Interviewer: The target is a PH domain-containing protein from Eubacteriales, and the binder is an antibody Fv with a heavy chain (HC) and a light chain (LC).
Target sequence: MGAQYVKEFNADLGELSLLAGGKHWKRFHASKIIKFQRTTGIKKILFFSKPVERIEVHVQGEDAPYIIEKGIIKDDFQWIVDVLKRFAEKNKVPFNE
Starting binder, HC then LC: VH: QVQLVQSGAEVKKPGSSVKVSCKASGGSISDFAISWVRQAPGQGLEWMGWIVPDFDATNYAQKFQGRVIITADESSNTAYMELNSLKSEDTAVYYCAKVPWYTWEDSGSSSGNAFDIWGQGTMVTVSS VL: DIVLTQTPLSLPVSLGDQASISCRSSQSLDDSDLDIELHWYLQKPGQSPKLLIYKVSNRASGVPDRFSGSGSGTDFTLKISRVEAEDLGVYFCSQVTSSGRYTFGAGTKLELK
Every structure here, and every verdict on which design binds better, is computed; none of it is measured at the bench. Residues are counted straight along each chain. Trial 1 is HC N113→Y, in CDR-H3. N113 hydrogen-bonds through its side chain to the backbone of target L46 and packs against that leucine. Does the change make the binder bind the target better?

Designer: Yes, predicted binding goes up, so Y113 joins the reference. The tyrosine keeps the hydrogen bond to L46's backbone and its packing on L46, and it also reaches target F47. Nearby, HC W104 now packs on target K44, while LC Y102 lets go of L46. The likely gain is the larger aromatic side chain, which covers more of a greasy surface than asparagine can.

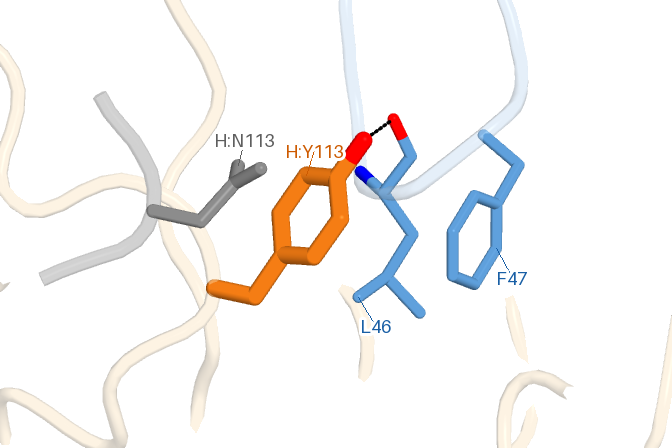
Close-up of HC N113→Y with target residues L46 and F47; the old side chain is gray, the new one orange and the target's residues blue. The close-ups each come from a single predicted structure, whose polar contacts are dashed; only those that persist from model to model count as bonds in the text.

Interviewer: Trial 2 is HC A33→V, in CDR-H1. A33 is a small residue sitting against target L46. Would the change leave the binder binding the target any differently from the reference?

Designer: Yes, much more weakly, according to the prediction, and A33 stays. The model finds no reliable placement for the variant, so there are no new contacts to read. Valine is as greasy as alanine but bulkier, so my inference is that there is little spare room here.

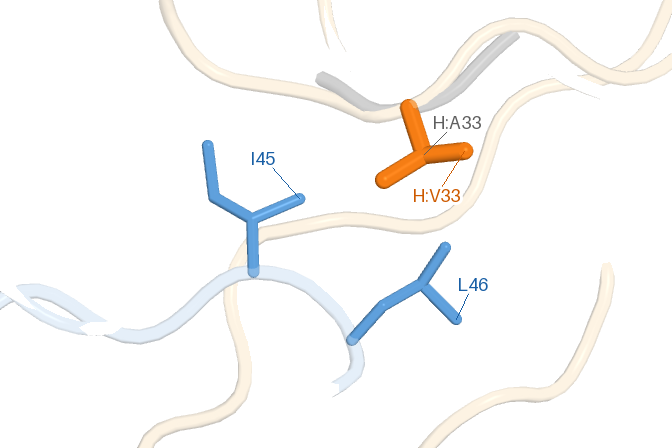
Close-up of HC A33→V, the variant laid onto the earlier design's pose, with target residues I45 and L46.

Interviewer: Trial 3 is HC V99→N, in CDR-H3. V99 also packs on target L46. Is the variant a stronger or weaker binder than the reference?

Designer: Weaker, by prediction, so V99 stays. N99 still touches L46, so the contact survives in name. What changes is its character: a polar amide now faces a leucine, which probably makes a poorer match than valine does.

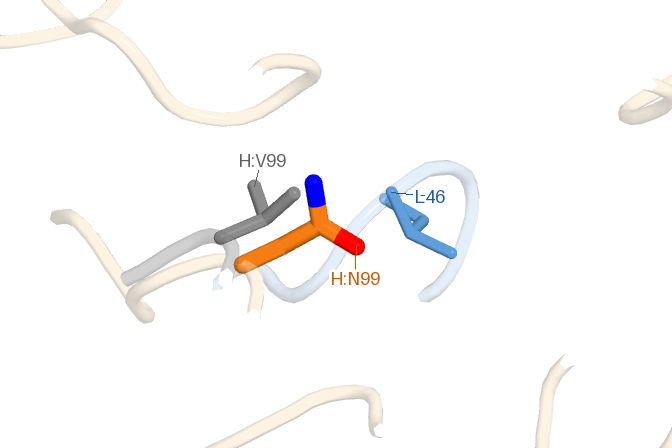
Close-up of HC V99→N with target residue L46.

Interviewer: Trial 4 brings two changes: HC S30→H in CDR-H1 and LC L34→D in CDR-L1. S30 makes a hydrogen bond from its own backbone to target K43, and L34 has no steady contact with the target. If both were adopted, would they be worth keeping for binding purposes?

Designer: Yes, binding is predicted to improve with them, and both go into the reference. H30 now packs on target Y5, although the backbone bond to K43 is no longer seen. D34 still has no steady contact with the target. An aromatic histidine ring is a natural partner for a tyrosine, which may explain the gain, but the two changes arrive together and neither can be given the credit.

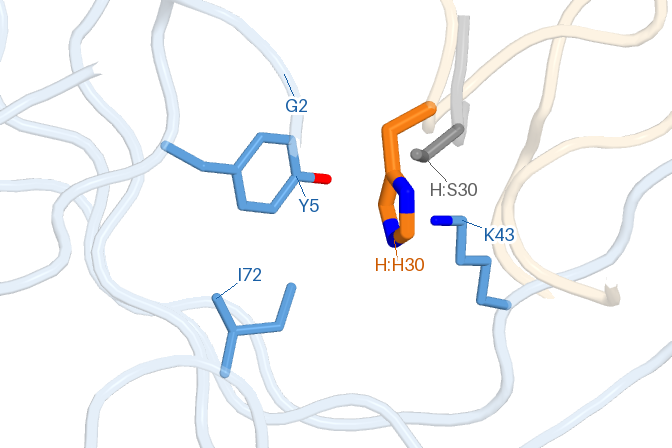
Close-up of HC S30→H with target residues G2, Y5, K43 and I72.

Interviewer: Trial 5 has two changes in CDR-H1: HC D31→V and HC A33→W. D31 forms salt bridges with target K43 and R54 and a hydrogen bond with Y5; A33 rests on L46. Does the pair make the binder bind the target better?

Designer: No, it is predicted to bind far worse, and neither change is kept. Again the model gives no dependable placement, so the new contacts are unknown. Valine cannot replace a negative charge facing a lysine and an arginine, and tryptophan is far larger than alanine. Either could do the damage, and the trial does not separate them.

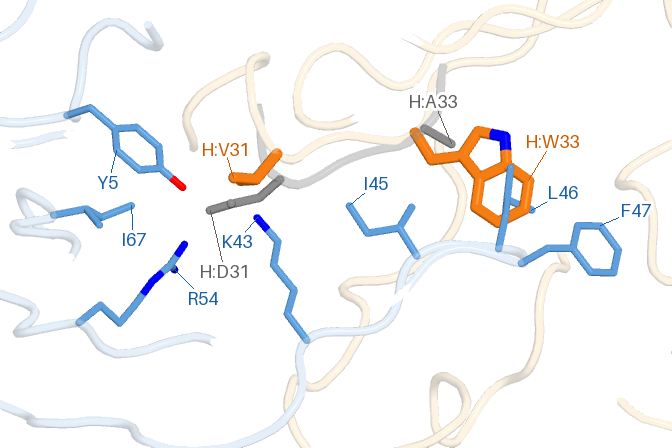
Close-up of HC D31→V and HC A33→W, the variant laid onto the earlier design's pose, with target residues Y5, K43, I45, L46, F47, R54 and I67.

Interviewer: Trial 6 returns to HC V99→N, this time on a reference that carries H30 and LC D34. V99 still packs on L46. Would the change leave the binder binding the target any differently from the reference?

Designer: Yes, more weakly, the model predicts, so V99 stays here too. N99 keeps touching L46. Around it, HC W50 gains F47 and HC F55 gains I45, but LC V96 loses F47, and HC D31 ends up near target E69, a like charge. The same inference holds as before: an amide suits this leucine less well than valine does.

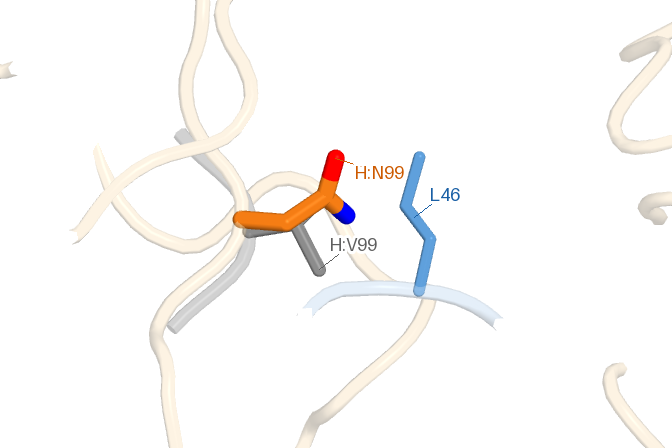
Close-up of HC V99→N with target residue L46.

Interviewer: Trial 7 pairs HC D54→N, in CDR-H2, with HC V99→I. D54 forms salt bridges with target K43 and K50, and V99 packs on L46. Is the variant a stronger or weaker binder than the reference?

Designer: Much weaker, in the prediction, and both original residues stay. There is no trustworthy placement to inspect. Asparagine is close to aspartate in size but has no charge, so losing the attraction to two lysines is a reasonable suspect. Isoleucine's extra bulk could also contribute, and the trial cannot tell the two apart.

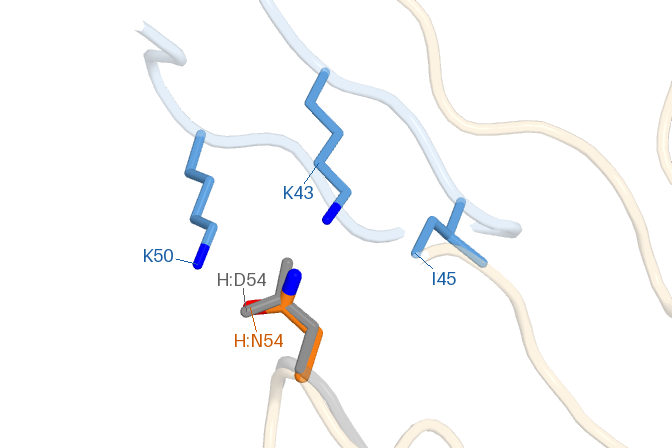
Close-up of HC D54→N, the variant laid onto the earlier design's pose, with target residues K43, I45 and K50.

Interviewer: Trial 8 is HC Y113→W. Y113 hydrogen-bonds to the backbone of L46 and packs on L46 and F47. If the change were adopted, would it be worth keeping for binding purposes?

Designer: No, binding is predicted to decline with it, and Y113 stays. W113 packs on K44, I45 and L46, but it gives up F47 and the hydrogen bond. Its neighbours shift as well: HC A33 loses L46, HC Y102 loses K44 and LC V96 loses F47, while HC W50 picks up F47, HC F55 picks up I45 and D31's backbone bonds to K43. The bulkier tryptophan probably disturbs more than it adds.

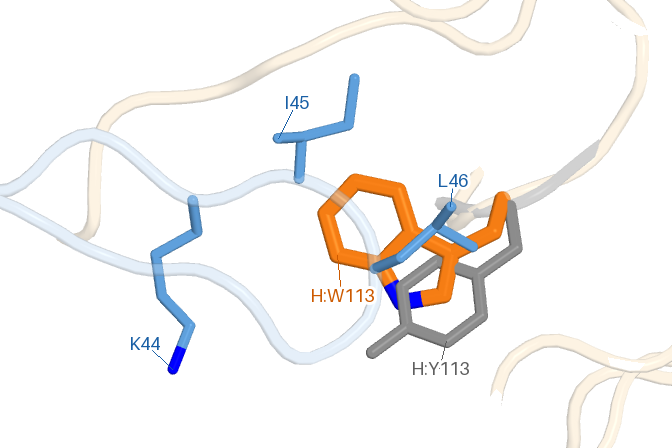
Close-up of HC Y113→W, the old binder laid onto the new pose, with target residues K44, I45 and L46.

Interviewer: Trial 9 joins HC W101→D, in CDR-H3, with LC S98→N, in CDR-L3. W101 packs on target K43 and I45; S98 only grazes F47. Do these changes make the binder bind the target better?

Designer: Yes, predicted binding goes up, and both changes are carried forward. That is surprising at first sight, because D101 has no steady contact and N98 still only grazes F47. The whole pose shifts, though. H30 gains a backbone hydrogen bond to K43 and a hydrogen bond with E69, and D54 adds a backbone bond to K50. In exchange, D31 loses its salt bridge with R54, and HC Y102 loses its contacts with K44. Removing a bulky tryptophan may permit the shift, but the contacts don't prove it, and the two changes are not separated.

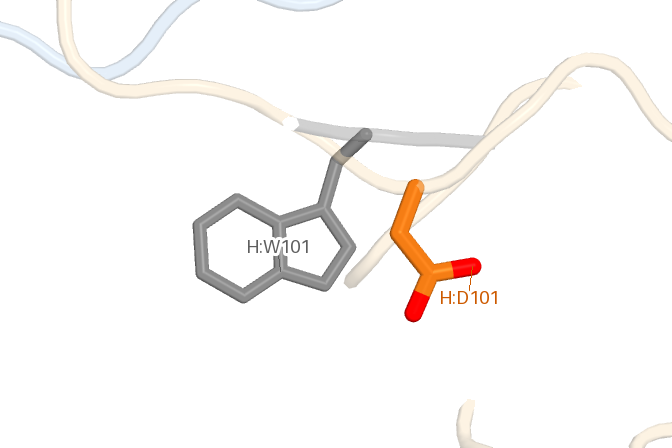
Close-up of HC W101→D, the old binder laid onto the new pose; no target residue is close enough to be drawn.

Interviewer: Trial 10 combines HC F32→L, in CDR-H1, with HC V52→S, in CDR-H2. F32 has only a marginal contact with I45, while V52 packs on I45 and F48. Would the pair leave the binder binding the target any differently from the reference?

Designer: Yes, more weakly, by prediction, and neither change is kept. L32 is as marginal as F32 was. S52 loses F48 and has only a faint contact with I45, and H30 loses its bonds to K43 and E69. HC D54, HC V99 and LC N98 gain some packing on K43, I45 and F47 respectively. A small polar serine is a poor substitute for valine against greasy residues, though F32→L may share the blame.

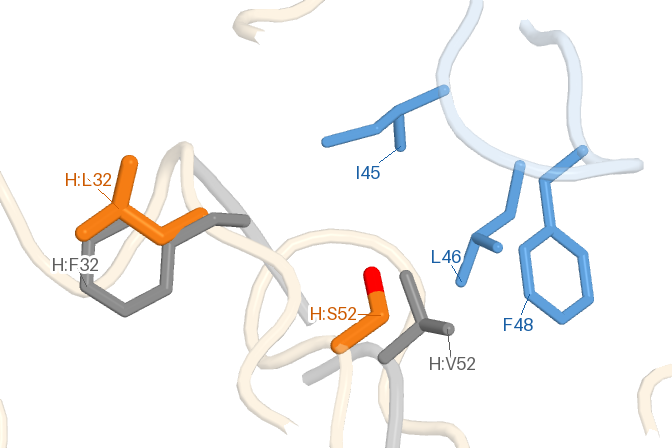
Close-up of HC V52→S and HC F32→L with target residues I45, L46 and F48.

Interviewer: Trial 11 has HC D31→N and HC Y113→L. D31 now hydrogen-bonds with Y5 and packs on it; Y113 holds L46 and F47 as before. Is the variant a stronger or weaker binder than the reference?

Designer: Much weaker, the model expects, so both originals stay. N31 keeps the hydrogen bond with Y5 but not the packing. L113 keeps its packing on L46 and F47 but loses the bond to L46's backbone, and HC V52 gains L46. One plausible cause is the loss of D31's negative charge near a lysine-rich surface, but this trial alone cannot assign it.

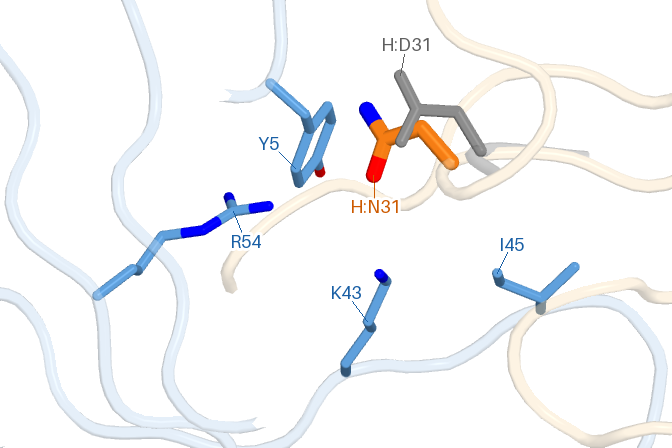
Close-up of HC D31→N with target residues Y5, K43, I45 and R54.

Interviewer: Trial 12 keeps D31 and tries HC Y113→L with LC V56→A, in CDR-L2. Y113 has the contacts just described, and V56 has no steady contact with the target. If both were adopted, would they be worth keeping for binding purposes?

Designer: Not especially; predicted binding barely changes, and the reference stands. L113 again packs on L46 and F47 without the hydrogen bond, and A56 touches nothing steadily. Greasy packing seems to make up for the lost bond. The result also shifts suspicion in trial 11 towards D31→N, unless V56→A is quietly compensating.

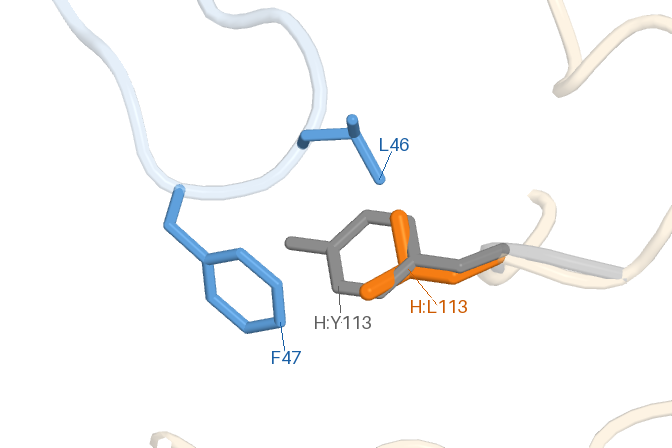
Close-up of HC Y113→L with target residues L46 and F47.

Interviewer: Trial 13 is HC Y113→K, a single change at that same contact with L46 and F47. Does it make the binder bind the target better?

Designer: No, binding is predicted to stay about the same, so Y113 remains. K113 still packs on L46 and F47, without the bond to L46's backbone, and HC W50 gains F47. Lysine's long carbon chain can lie against greasy residues, which may be why its charge does no visible harm.

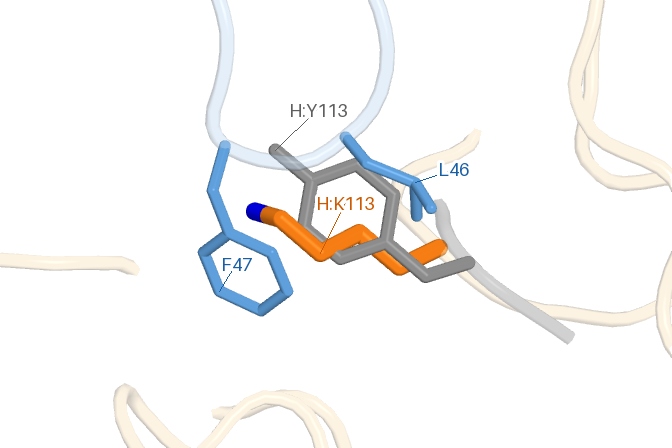
Close-up of HC Y113→K with target residues L46 and F47.

Interviewer: Trial 14 pairs HC D54→Y with LC T97→L, in CDR-L3. D54 has salt bridges with K43 and K50 and a backbone bond to K50, but it also lies near E69, a like charge. T97 only skims F47. Would the pair leave the binder binding the target any differently from the reference?

Designer: No, essentially no differently in the prediction, and neither change is adopted. Y54 packs on K43, K50 and E69 and hydrogen-bonds with E69. L97 still only skims F47. HC E74 gains a salt bridge with K7, while H30 loses its bond with E69. The tyrosine's new contacts probably offset the lost salt bridges.

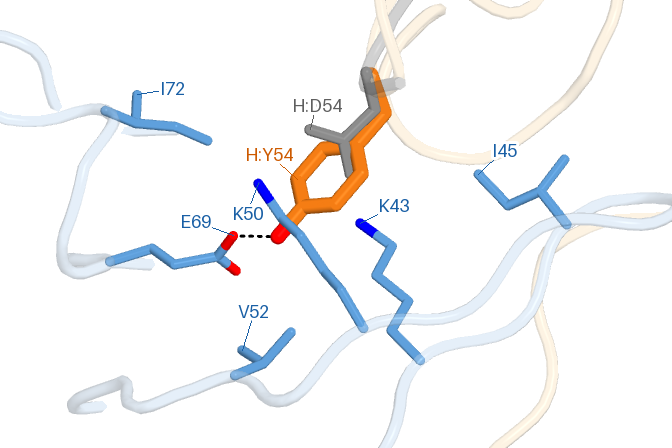
Close-up of HC D54→Y with target residues K43, I45, K50, V52, E69 and I72.

Interviewer: Trial 15 has HC H30→N and HC D31→T. H30 packs on Y5 and I72, bonds through its backbone to K43 and hydrogen-bonds with E69. D31 packs on Y5 and hydrogen-bonds with it. Is the variant a stronger or weaker binder than the reference?

Designer: Much weaker, by prediction, and both originals stay. N30 keeps the backbone bond and I72 but loses Y5 and E69. T31 still packs on Y5, without the hydrogen bond. HC Y102 moves in on Y5 and E69, yet S28 loses Y5 and W104 loses I42 and K43. The pair removes an aromatic ring and a negative charge at once, and either loss could matter.

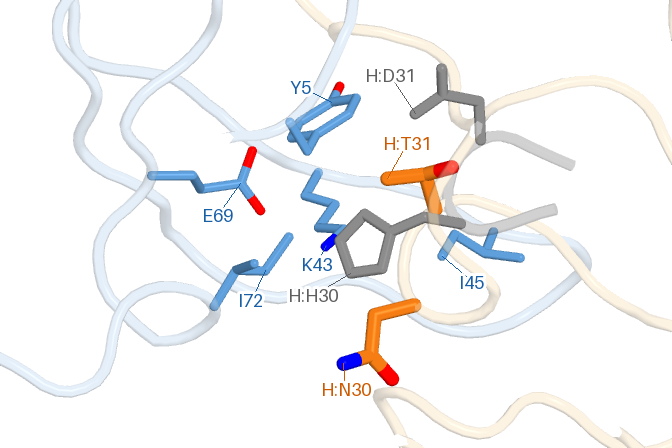
Close-up of HC H30→N and HC D31→T with target residues Y5, K43, I45, E69 and I72.

Interviewer: Trial 16 puts another aromatic at position 54, HC D54→W, together with LC Y102→F. D54 has the salt bridges to K43 and K50, and LC Y102 only brushes L46. If both were adopted, would they be worth keeping for binding purposes?

Designer: No, binding is predicted to decline sharply, and D54 and LC Y102 stay. W54 packs on K43, I45, K50 and V52, but it makes no bond with E69, and H30 loses its own bond there. F102 still just brushes L46. Packing alone may not repay the lost charge, whereas Y54 also had a hydrogen bond. The light-chain change keeps that from being certain.

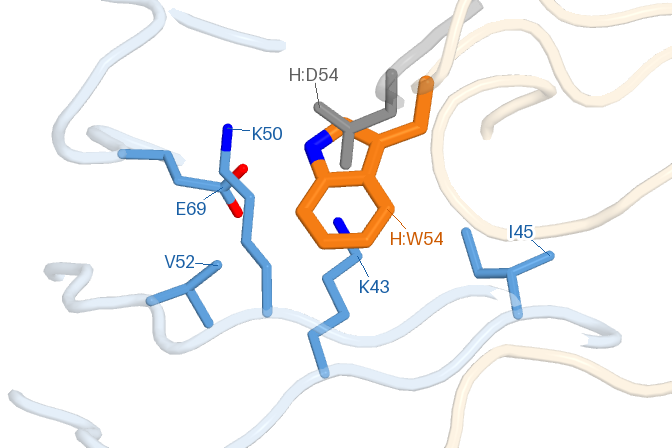
Close-up of HC D54→W with target residues K43, I45, K50, V52 and E69.

Interviewer: Trial 17 is LC V96→Y, in CDR-L3. V96 packs on F47. Does the change make the binder bind the target better?

Designer: No, predicted binding stays about the same, so V96 stays. Y96 covers both L46 and F47, but HC V99 loses L46 and HC Y113 loses F47. The larger ring seems to take over contacts its neighbours already make.

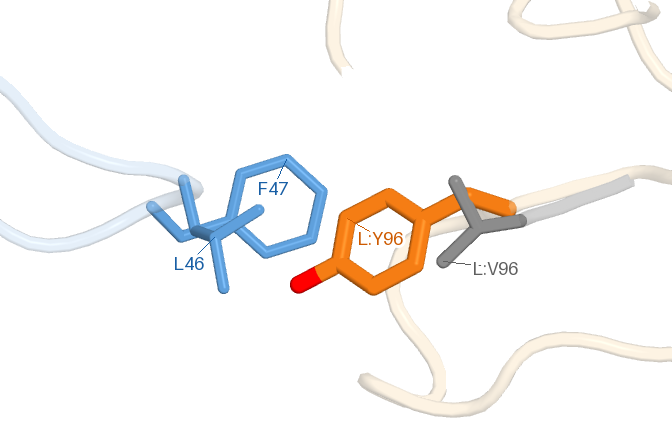
Close-up of LC V96→Y with target residues L46 and F47.

Interviewer: Which design stands at the end, and how does it compare with the start?

Designer: It is the reference set in trial 9, carrying HC S30→H, W101→D and N113→Y, plus LC L34→D and S98→N. It is predicted to bind far better than the start, though its modelled interface earns only moderate confidence.
Best design, HC then LC: VH: QVQLVQSGAEVKKPGSSVKVSCKASGGSIHDFAISWVRQAPGQGLEWMGWIVPDFDATNYAQKFQGRVIITADESSNTAYMELNSLKSEDTAVYYCAKVPDYTWEDSGSSSGYAFDIWGQGTMVTVSS VL: DIVLTQTPLSLPVSLGDQASISCRSSQSLDDSDDDIELHWYLQKPGQSPKLLIYKVSNRASGVPDRFSGSGSGTDFTLKISRVEAEDLGVYFCSQVTNSGRYTFGAGTKLELK

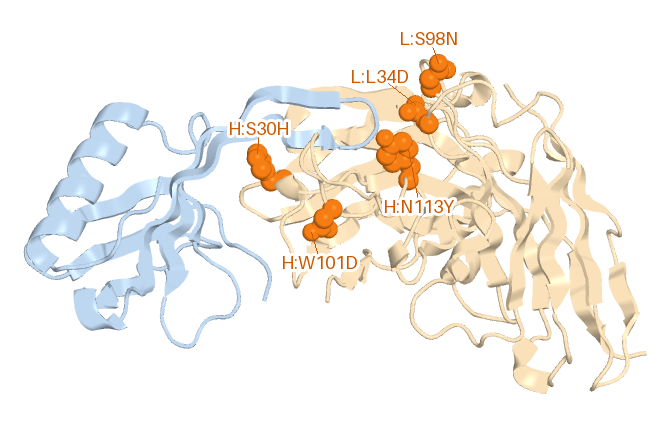
The whole final complex, target pale blue and binder pale orange, with the side chains that differ from the start as orange spheres.

Interviewer: So what does this target want from a binder?

Designer: The predictions favor a greasy centre with negative charge beside it. The target offers I45, L46, F47 and F48, flanked by the basic residues K43, K44, K50 and R54.

For the centre, they favor a small residue at HC 33, since both larger ones fail badly, though tryptophan is tried only alongside D31→V. They favor valine at HC 99, where asparagine loses twice. Valine also looks right at HC 52, although serine is tested only with F32→L. HC 113 is forgiving: tyrosine improves on asparagine, and leucine and lysine roughly match it, but tryptophan does not. At LC 96, valine and tyrosine come out level.

For the charged side, aspartate at HC 31 looks valuable. Valine, asparagine and threonine all accompany steep losses there, though always with a second change. Aspartate also suits HC 54, facing two lysines; tyrosine holds level there, while asparagine and tryptophan appear in much weaker pairs. Histidine at HC 30 looks helpful beside Y5 and E69, again without an isolated test.

The things to avoid are bulk at HC 33, polar groups against the greasy centre, and giving up negative charge near the lysines without new contacts in return. Trial 9 adds a caution: a residue that touches the target can still be worth replacing if the whole pose settles better without it.